Substitutions in a minibinder directed at GreA

The binder covered two patches on the bacterial transcription elongation factor GreA: a stretch of strands and loops, with a hydrophobic center and an acidic rim, and the side of a long helix.

Target sequence: MASTHELSQAAHDRLSTELNDLTSRGRLEIAEKIEAARELGDLKENGDYHAAKDEQGKMEARIGQIAGILEDAVVVGSDGPSDVVRTGVSVSLRYEDDDEVDRYLYGSIEEQGGDLDVVSPTSPLGETLAGKRVGDTVSFTAPNGNEINVKIVAIDG

Starting binder sequence: GLSPEERRERREARKGILRVYAKLEEVAQIASGMEPETAREYAEAAAEMMARVDWDSLEGILRLLDELDRYIDFLEVQLGREVLAQ

Here is the predicted structure of the unmutated complex.
Amino acid sequence: MASTHELSQAAHDRLSTELNDLTSRGRLEIAEKIEAARELGDLKENGDYHAAKDEQGKMEARIGQIAGILEDAVVVGSDGPSDVVRTGVSVSLRYEDDDEVDRYLYGSIEEQGGDLDVVSPTSPLGETLAGKRVGDTVSFTAPNGNEINVKIVAIDG
Amino acid sequence: GLSPEERRERREARKGILRVYAKLEEVAQIASGMEPETAREYAEAAAEMMARVDWDSLEGILRLLDELDRYIDFLEVQLGREVLAQ
Repeated sequence: MASTHELSQAAHDRLSTELNDLTSRGRLEIAEKIEAARELGDLKENGDYHAAKDEQGKMEARIGQIAGILEDAVVVGSDGPSDVVRTGVSVSLRYEDDDEVDRYLYGSIEEQGGDLDVVSPTSPLGETLAGKRVGDTVSFTAPNGNEINVKIVAIDG
Repeated sequence: GLSPEERRERREARKGILRVYAKLEEVAQIASGMEPETAREYAEAAAEMMARVDWDSLEGILRLLDELDRYIDFLEVQLGREVLAQ
């Protein structure tokens, strides 16, 4: 029942590169930090050792996370035009009663860190955007119950 | 009606709400690697953070985003400790 991760080729490559880096350079670097802290004994009441162990744990958790994502990942194309909002497109949105347009990447949160903020298909707004077209107005509910309306003004692959 | 500054703050608050949802998805992703009972406790804590926010206030939303970043850092450490234990 693991979730399928639809990723761009770029995100898949970035995750693969990160995994390789963490399992090679990252593991060596953290092993050196731990060893250095141990060689100093109880220096600094060994806060350096505990911090290094926490860093090691976070790194190993990230390694496991990436490996799991890549095991079940599906690379989806973002080439070519799309008439509808689907994973891999960018969408240009305008809030009703506002004259400015915000552009988002419609896709997995693993796509964050690029040029565009991400709207996930599983988020409240993302659920309403799936399959919609330029000119459509959709709404999502803010956590306080307020309804927020947005208009799709462009879809780019 | 709203002043120009009030409109800009409303727009930024709405964008902030989208970022909050993205961070909550990050929380859920980290928690999915934990024992179910532990994950439930951490989800309840996130819900309590959400309940305290003035969602009409840009400042309140920005404070929540900052709190969620710290919470994500905390959760990453907790998951890391579980991973190293097994």

The binder's first helix lay across the strands and loops, assisted by Met50 in its second helix and Trp55 in a loop, while its third helix met the target's long helix. All structures and binding effects described here were predicted by computation, and none was measured. Each variant was built on and compared with the incumbent, the best design up to that point, which was initially the starting binder. All substitutions were in the binder.

1. Tyr21→Trp/Ile61→Val was predicted to be harmless. In the first helix, Tyr21 had rested against target Pro124 and Pro143 and hydrogen-bonded to the backbone of Thr141. Tryptophan gave up that bond and Pro143 but reached target Ser123 and Phe140, while binder Leu18 lost Phe140, suggesting an even exchange. Position 61, in the third helix, made no lasting target contact with either side chain. Neither substitution was kept.

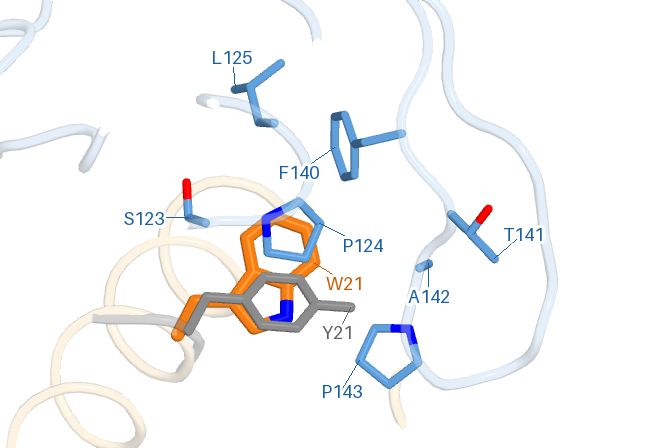
Tyr21→Trp near target Pro124, Phe140, Thr141 and Pro143, with the old side chain in gray, the new one in orange and target residues in blue. Only one of the repeated predictions is pictured each time, with dashes for its possible hydrogen bonds; the description keeps to bonds found in a majority of the models.

2. With Glu25→Leu, predicted binding was unchanged. Leucine preserved this first-helix position's contact with target Ile109 but could not form the glutamate's hydrogen bonds to Ser120 and Thr122. Binder Gln29 also gained contact with target Gln65. The lost bonds may have been worth little once the cost of stripping water from a carboxylate was paid. Glu25 stayed.

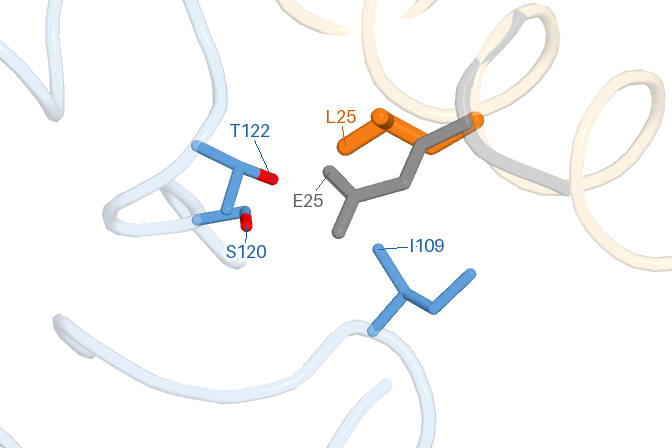
Glu25→Leu with target Ile109, Ser120 and Thr122.

3. Arg10→Lys was computed to be neutral and was not adopted. Near the start of the first helix, either side chain formed a salt bridge with Asp97 in the target's acidic loop, so a positive charge on a flexible chain appeared sufficient for that pairing.

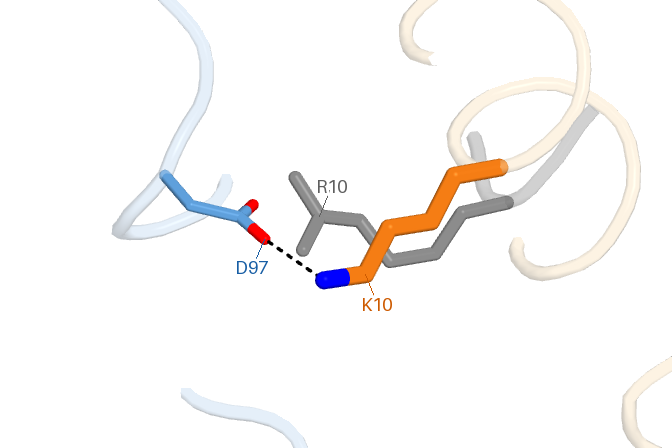
Arg10→Lys beside target Asp97.

4. Arg11→Gln/Arg14→Glu was predicted to bind about as well as the incumbent. At position 11, salt bridges to target Asp98, Glu100 and Asp102 gave way to contact and a hydrogen bond with Asp98. One turn along, Glu14 lost the arginine's bridge to target Asp97 but still lay against Tyr95 and Ile148. Binder Gln29 picked up target Gln65. Tolerance of so large a charge change suggested that these bridges contributed little, as is common where water competes. Both arginines remained.

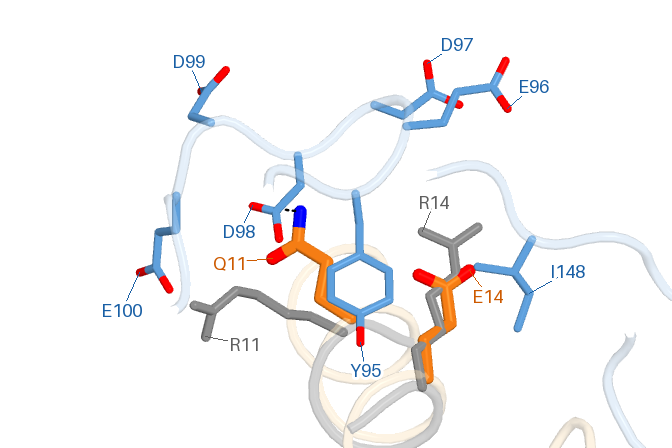
Arg11→Gln/Arg14→Glu with target Tyr95, Asp97, Asp98, Glu100 and Ile148.

5. Predicted binding was unaffected by Ala22→Ser/Leu79→Ala. In the first helix, alanine had only grazed target Ile109 and Gln112, and serine was similarly peripheral beside Gln112 and Val118. In the third helix, shortening Leu79 removed most of its contact with target Ala61. Neither position seemed to bear much load, and the pair was set aside.

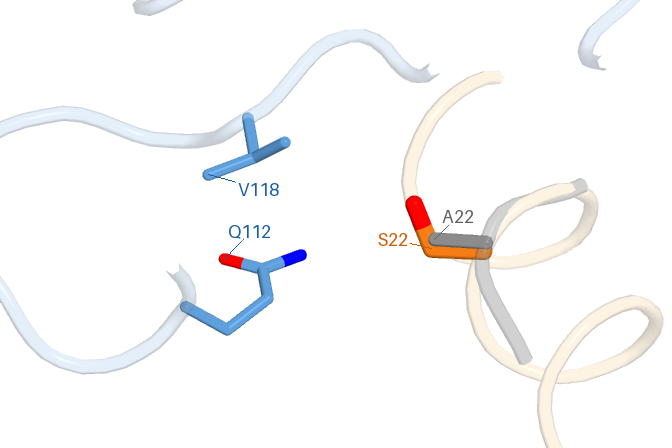
Ala22→Ser near target Gln112 and Val118.

6. Arg14→Tyr was predicted to bind better. Tyrosine surrendered the salt bridge to target Asp97, kept Tyr95 and Ile148, and added Glu96. Neighboring binder residues gained contacts too: Arg10 with target Glu96, Lys15 with Tyr95, and Tyr21 with Phe140, although binder Arg11 lost its bridge to Glu100. A broad, rigid ring probably covered this partly hydrophobic strand surface better than a flexible charged chain. This variant became the incumbent.

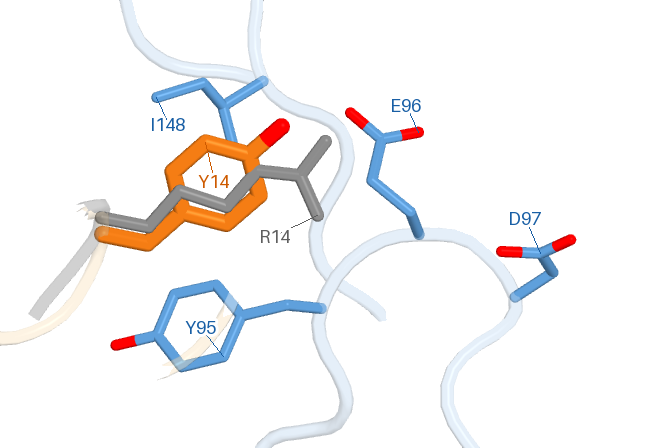
Arg14→Tyr with target Tyr95, Glu96, Asp97 and Ile148.

7. Leu18→Pro left predicted binding unchanged. Leucine, midway along the first helix, had touched target Tyr104, Leu125 and Phe140, whereas proline touched Tyr104 and Val119. Binder Arg10 lost target Glu96 and Asp97, while binder Arg11 shifted from Glu100 toward Tyr95, Asp98 and the Asp97 backbone. Proline usually strains a helix, and the contacts did not explain why it was tolerated here. It was not carried forward.

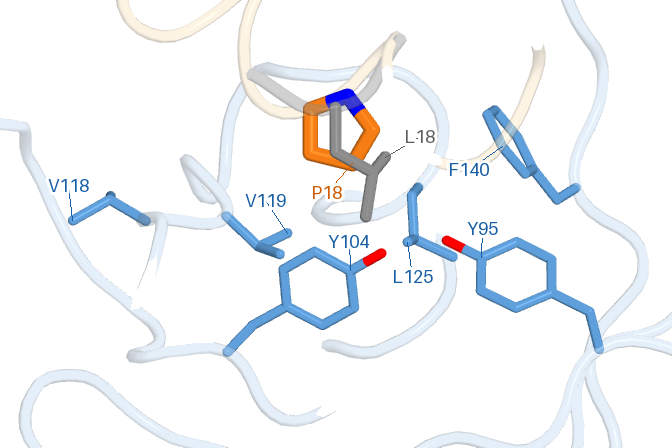
Leu18→Pro among target Tyr104, Val119, Leu125 and Phe140.

8. Gly80→Trp was predicted to be harmful. Glycine in the third helix had sat just within reach of target Gly57, Lys58 and Ala61. Tryptophan made fuller contact, with Gln56, Gly57 and Glu60, but binder Val83 lost target Glu60 and Ala61, and binder Leu84 lost Lys53. The bulky ring probably wedged apart helices that glycine had allowed to approach closely. Gly80 was retained.

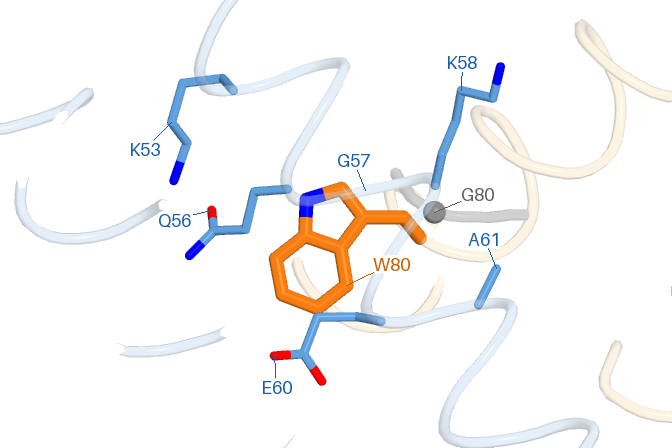
Gly80→Trp against target Gln56, Gly57, Lys58, Glu60 and Ala61.

9. Val83→Ile was expected neither to enhance nor to reduce affinity. Both branched side chains, near the end of the third helix, leaned on target Glu60 and Ala61, so the extra carbon found no new partner. A distant gain, binder Arg11 against target Asp98, brought no evident benefit, and valine stayed.

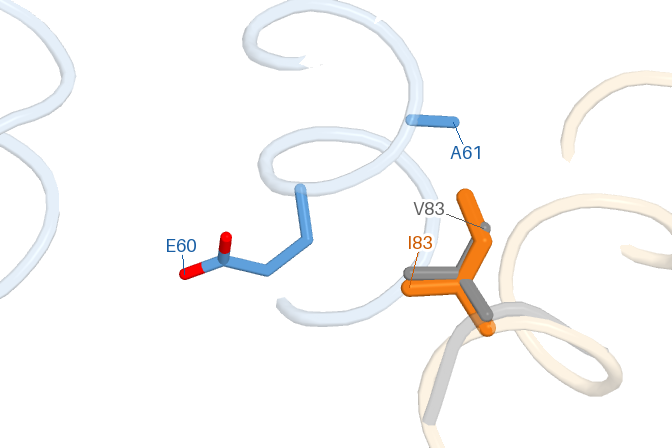
Val83→Ile beside target Glu60 and Ala61.

10. Trp55→Phe was predicted to be harmless. From the binder's loop, the smaller ring covered target Pro143 and Asn144 as tryptophan had, and binder Ile17 gained contact with target Ala142. Either aromatic face evidently suited the proline. The incumbent was unchanged.

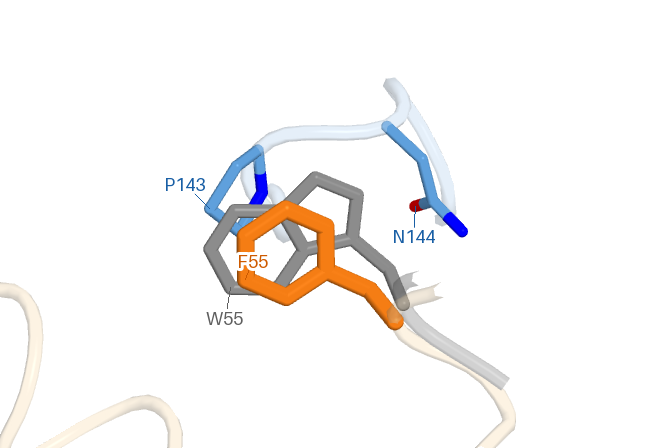
Trp55→Phe with target Pro143 and Asn144.

11. Predicted binding was reduced by Tyr14→Gln/Glu26→Tyr. Gln14 held target Tyr95 and Ile148 but not Glu96, and binder Arg10 and Tyr21 lost the contacts with target Glu96 and Phe140 that had arrived with Tyr14. Farther along the first helix, Tyr26 settled against target Ile109, which glutamate had only brushed. Binder Arg11 also engaged target Asp98, and binder Ile17 reached Phe140. Removal of the ring at 14 was a plausible cause, though the pairing prevented a firm assignment. Both substitutions were discarded.

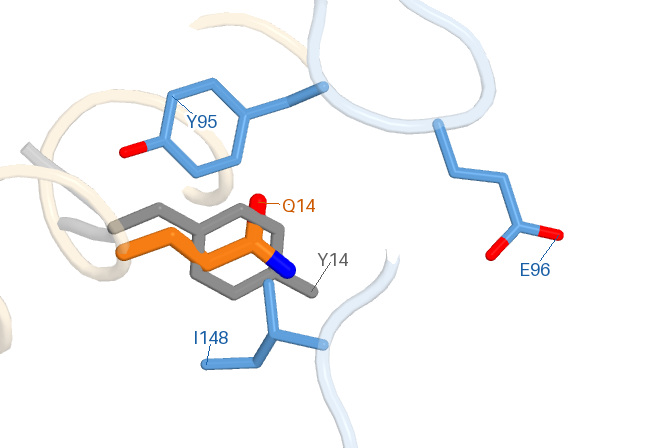
Tyr14→Gln with target Tyr95, Glu96 and Ile148.

12. Lys15→Gln was computed to be neutral. This first-helix lysine had lain against target Tyr95 and Asp102, forming a salt bridge with the latter. Glutamine lost Tyr95 but stayed against Asp102 through a hydrogen bond, which apparently served as well as the charge pair. Lys15 remained.

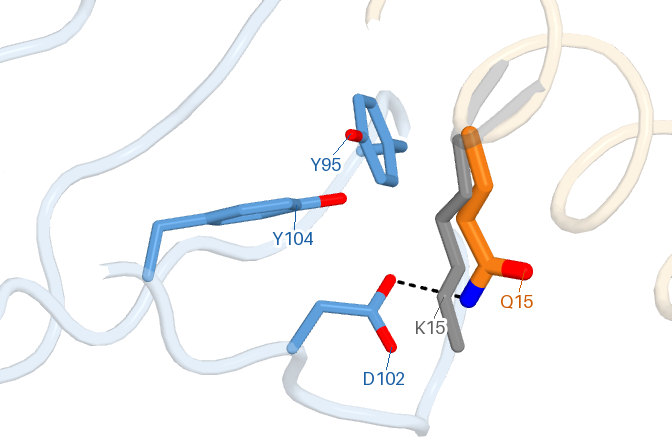
Lys15→Gln near target Tyr95, Asp102 and Tyr104.

13. Leu18→Val/Glu26→Gln was expected to enhance affinity. Valine kept target Tyr104 and Phe140 while losing Leu125, and Gln26, like the glutamate, only skimmed Ile109. Binder Arg11 gained contact with target Asp98, as did binder Arg19 with Asp117. A shorter side chain at 18 may have let the helix seat more closely, although proline there had brought no gain. Alternatively, removing a negative charge at 26 may have eased repulsion from the acidic target. Neither substitution was tested alone, and both passed into the new incumbent.

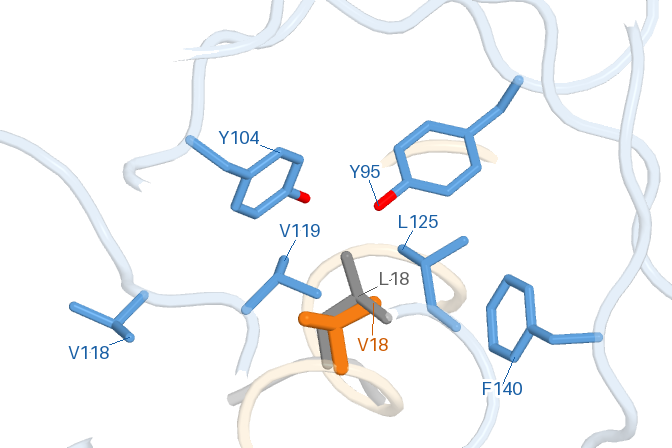
Leu18→Val among target Tyr104, Leu125 and Phe140.

14. For Glu76→Met, predicted binding was unchanged. Glutamate in the third helix had contacted target Lys58, and methionine extended across Ala61, Arg62 and Gln65 as well. This largely polar surface perhaps offered little reward for a nonpolar chain, so broader contact did not displace the incumbent.

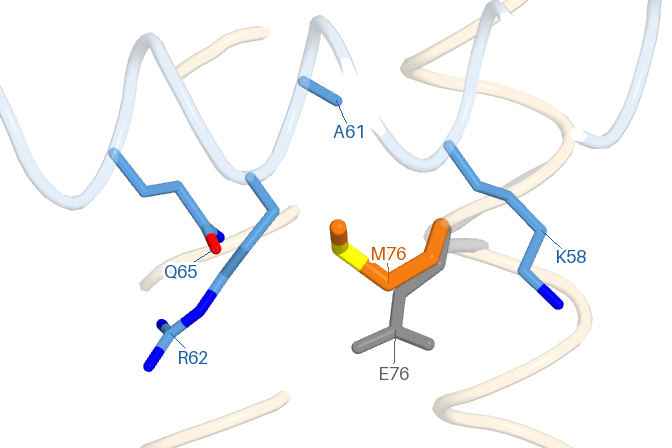
Glu76→Met along target Lys58, Ala61, Arg62 and Gln65.

15. Gln26→Tyr was predicted to be harmless and was not kept. The ring turned a glancing approach to target Ile109 into firm contact without evident benefit. This tolerance pointed to Tyr14→Gln as the likelier liability in variant 11, although the backgrounds differed.

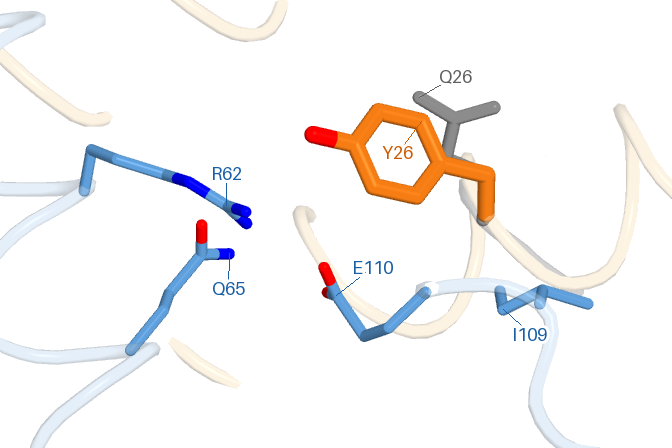
Gln26→Tyr near target Arg62, Gln65, Ile109 and Glu110.

16. Tyr14→His/Glu25→Met was computed to be unfavorable. Histidine retained target Tyr95 and Ile148 but lost Glu96, while methionine retained Ile109 but lost the hydrogen bonds to Ser120 and Thr122. Binder Arg10 lost target Glu96, binder Lys15 lost Tyr95, and binder Arg11 traded close contact with Asp98 for Asp102. Since leucine at 25 had shed the same bonds without a predicted penalty, the smaller, more polar ring at 14 was the likelier cause, though it was not isolated. The incumbent stood.

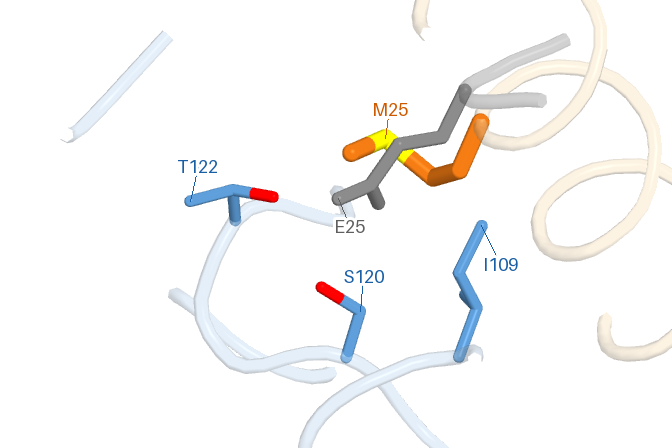
Glu25→Met with target Ile109, Ser120 and Thr122.

The best design overall was variant 13, carrying Arg14→Tyr/Leu18→Val/Glu26→Gln. It was predicted to bind better than the starting binder, and its interface was modelled with confidence.

Final binder sequence: GLSPEERRERREAYKGIVRVYAKLEQVAQIASGMEPETAREYAEAAAEMMARVDWDSLEGILRLLDELDRYIDFLEVQLGREVLAQ

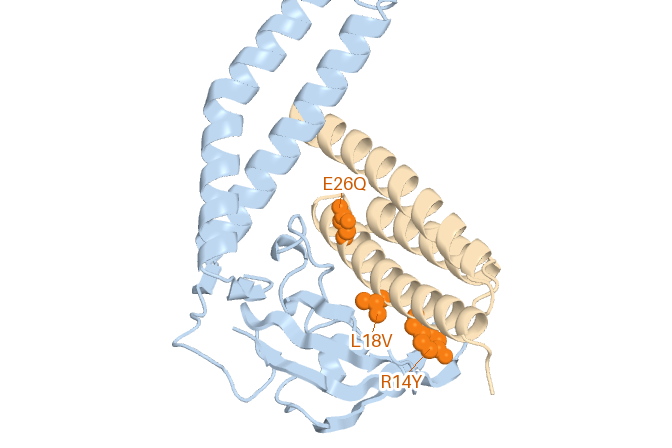
The final complex, with the target in pale blue, the binder in pale orange and side chains that differ from the start as orange spheres.

The predictions favored a first helix that laid aromatic and compact nonpolar side chains on the target's hydrophobic center. Tyrosine at binder position 14, over target Tyr95, Glu96 and Ile148, had the clearest support. Valine at 18, against target Tyr104 and Phe140, was favored in combination with glutamine at 26. Either aromatic residue tried at binder positions 21 and 55 suited the region around target Pro124 and Pro143.

At the acidic rim, binder Arg10, Arg11, Lys15 and Arg19 paired with target Asp97, Asp98, Asp102 and Asp117, but lysine at 10 and glutamine at 11 or 15 were tolerated. Position 25 accepted either glutamate or leucine beside target Ile109.

Along the target's long helix, the predictions favored keeping binder Gly80 small, with valine or isoleucine at 83 and Leu84 lying close against the surface. They weighed against bulk at 80 and, less directly, against exchanging Tyr14 for a smaller polar residue. Extra contact at 26 or 76 offered no predicted advantage.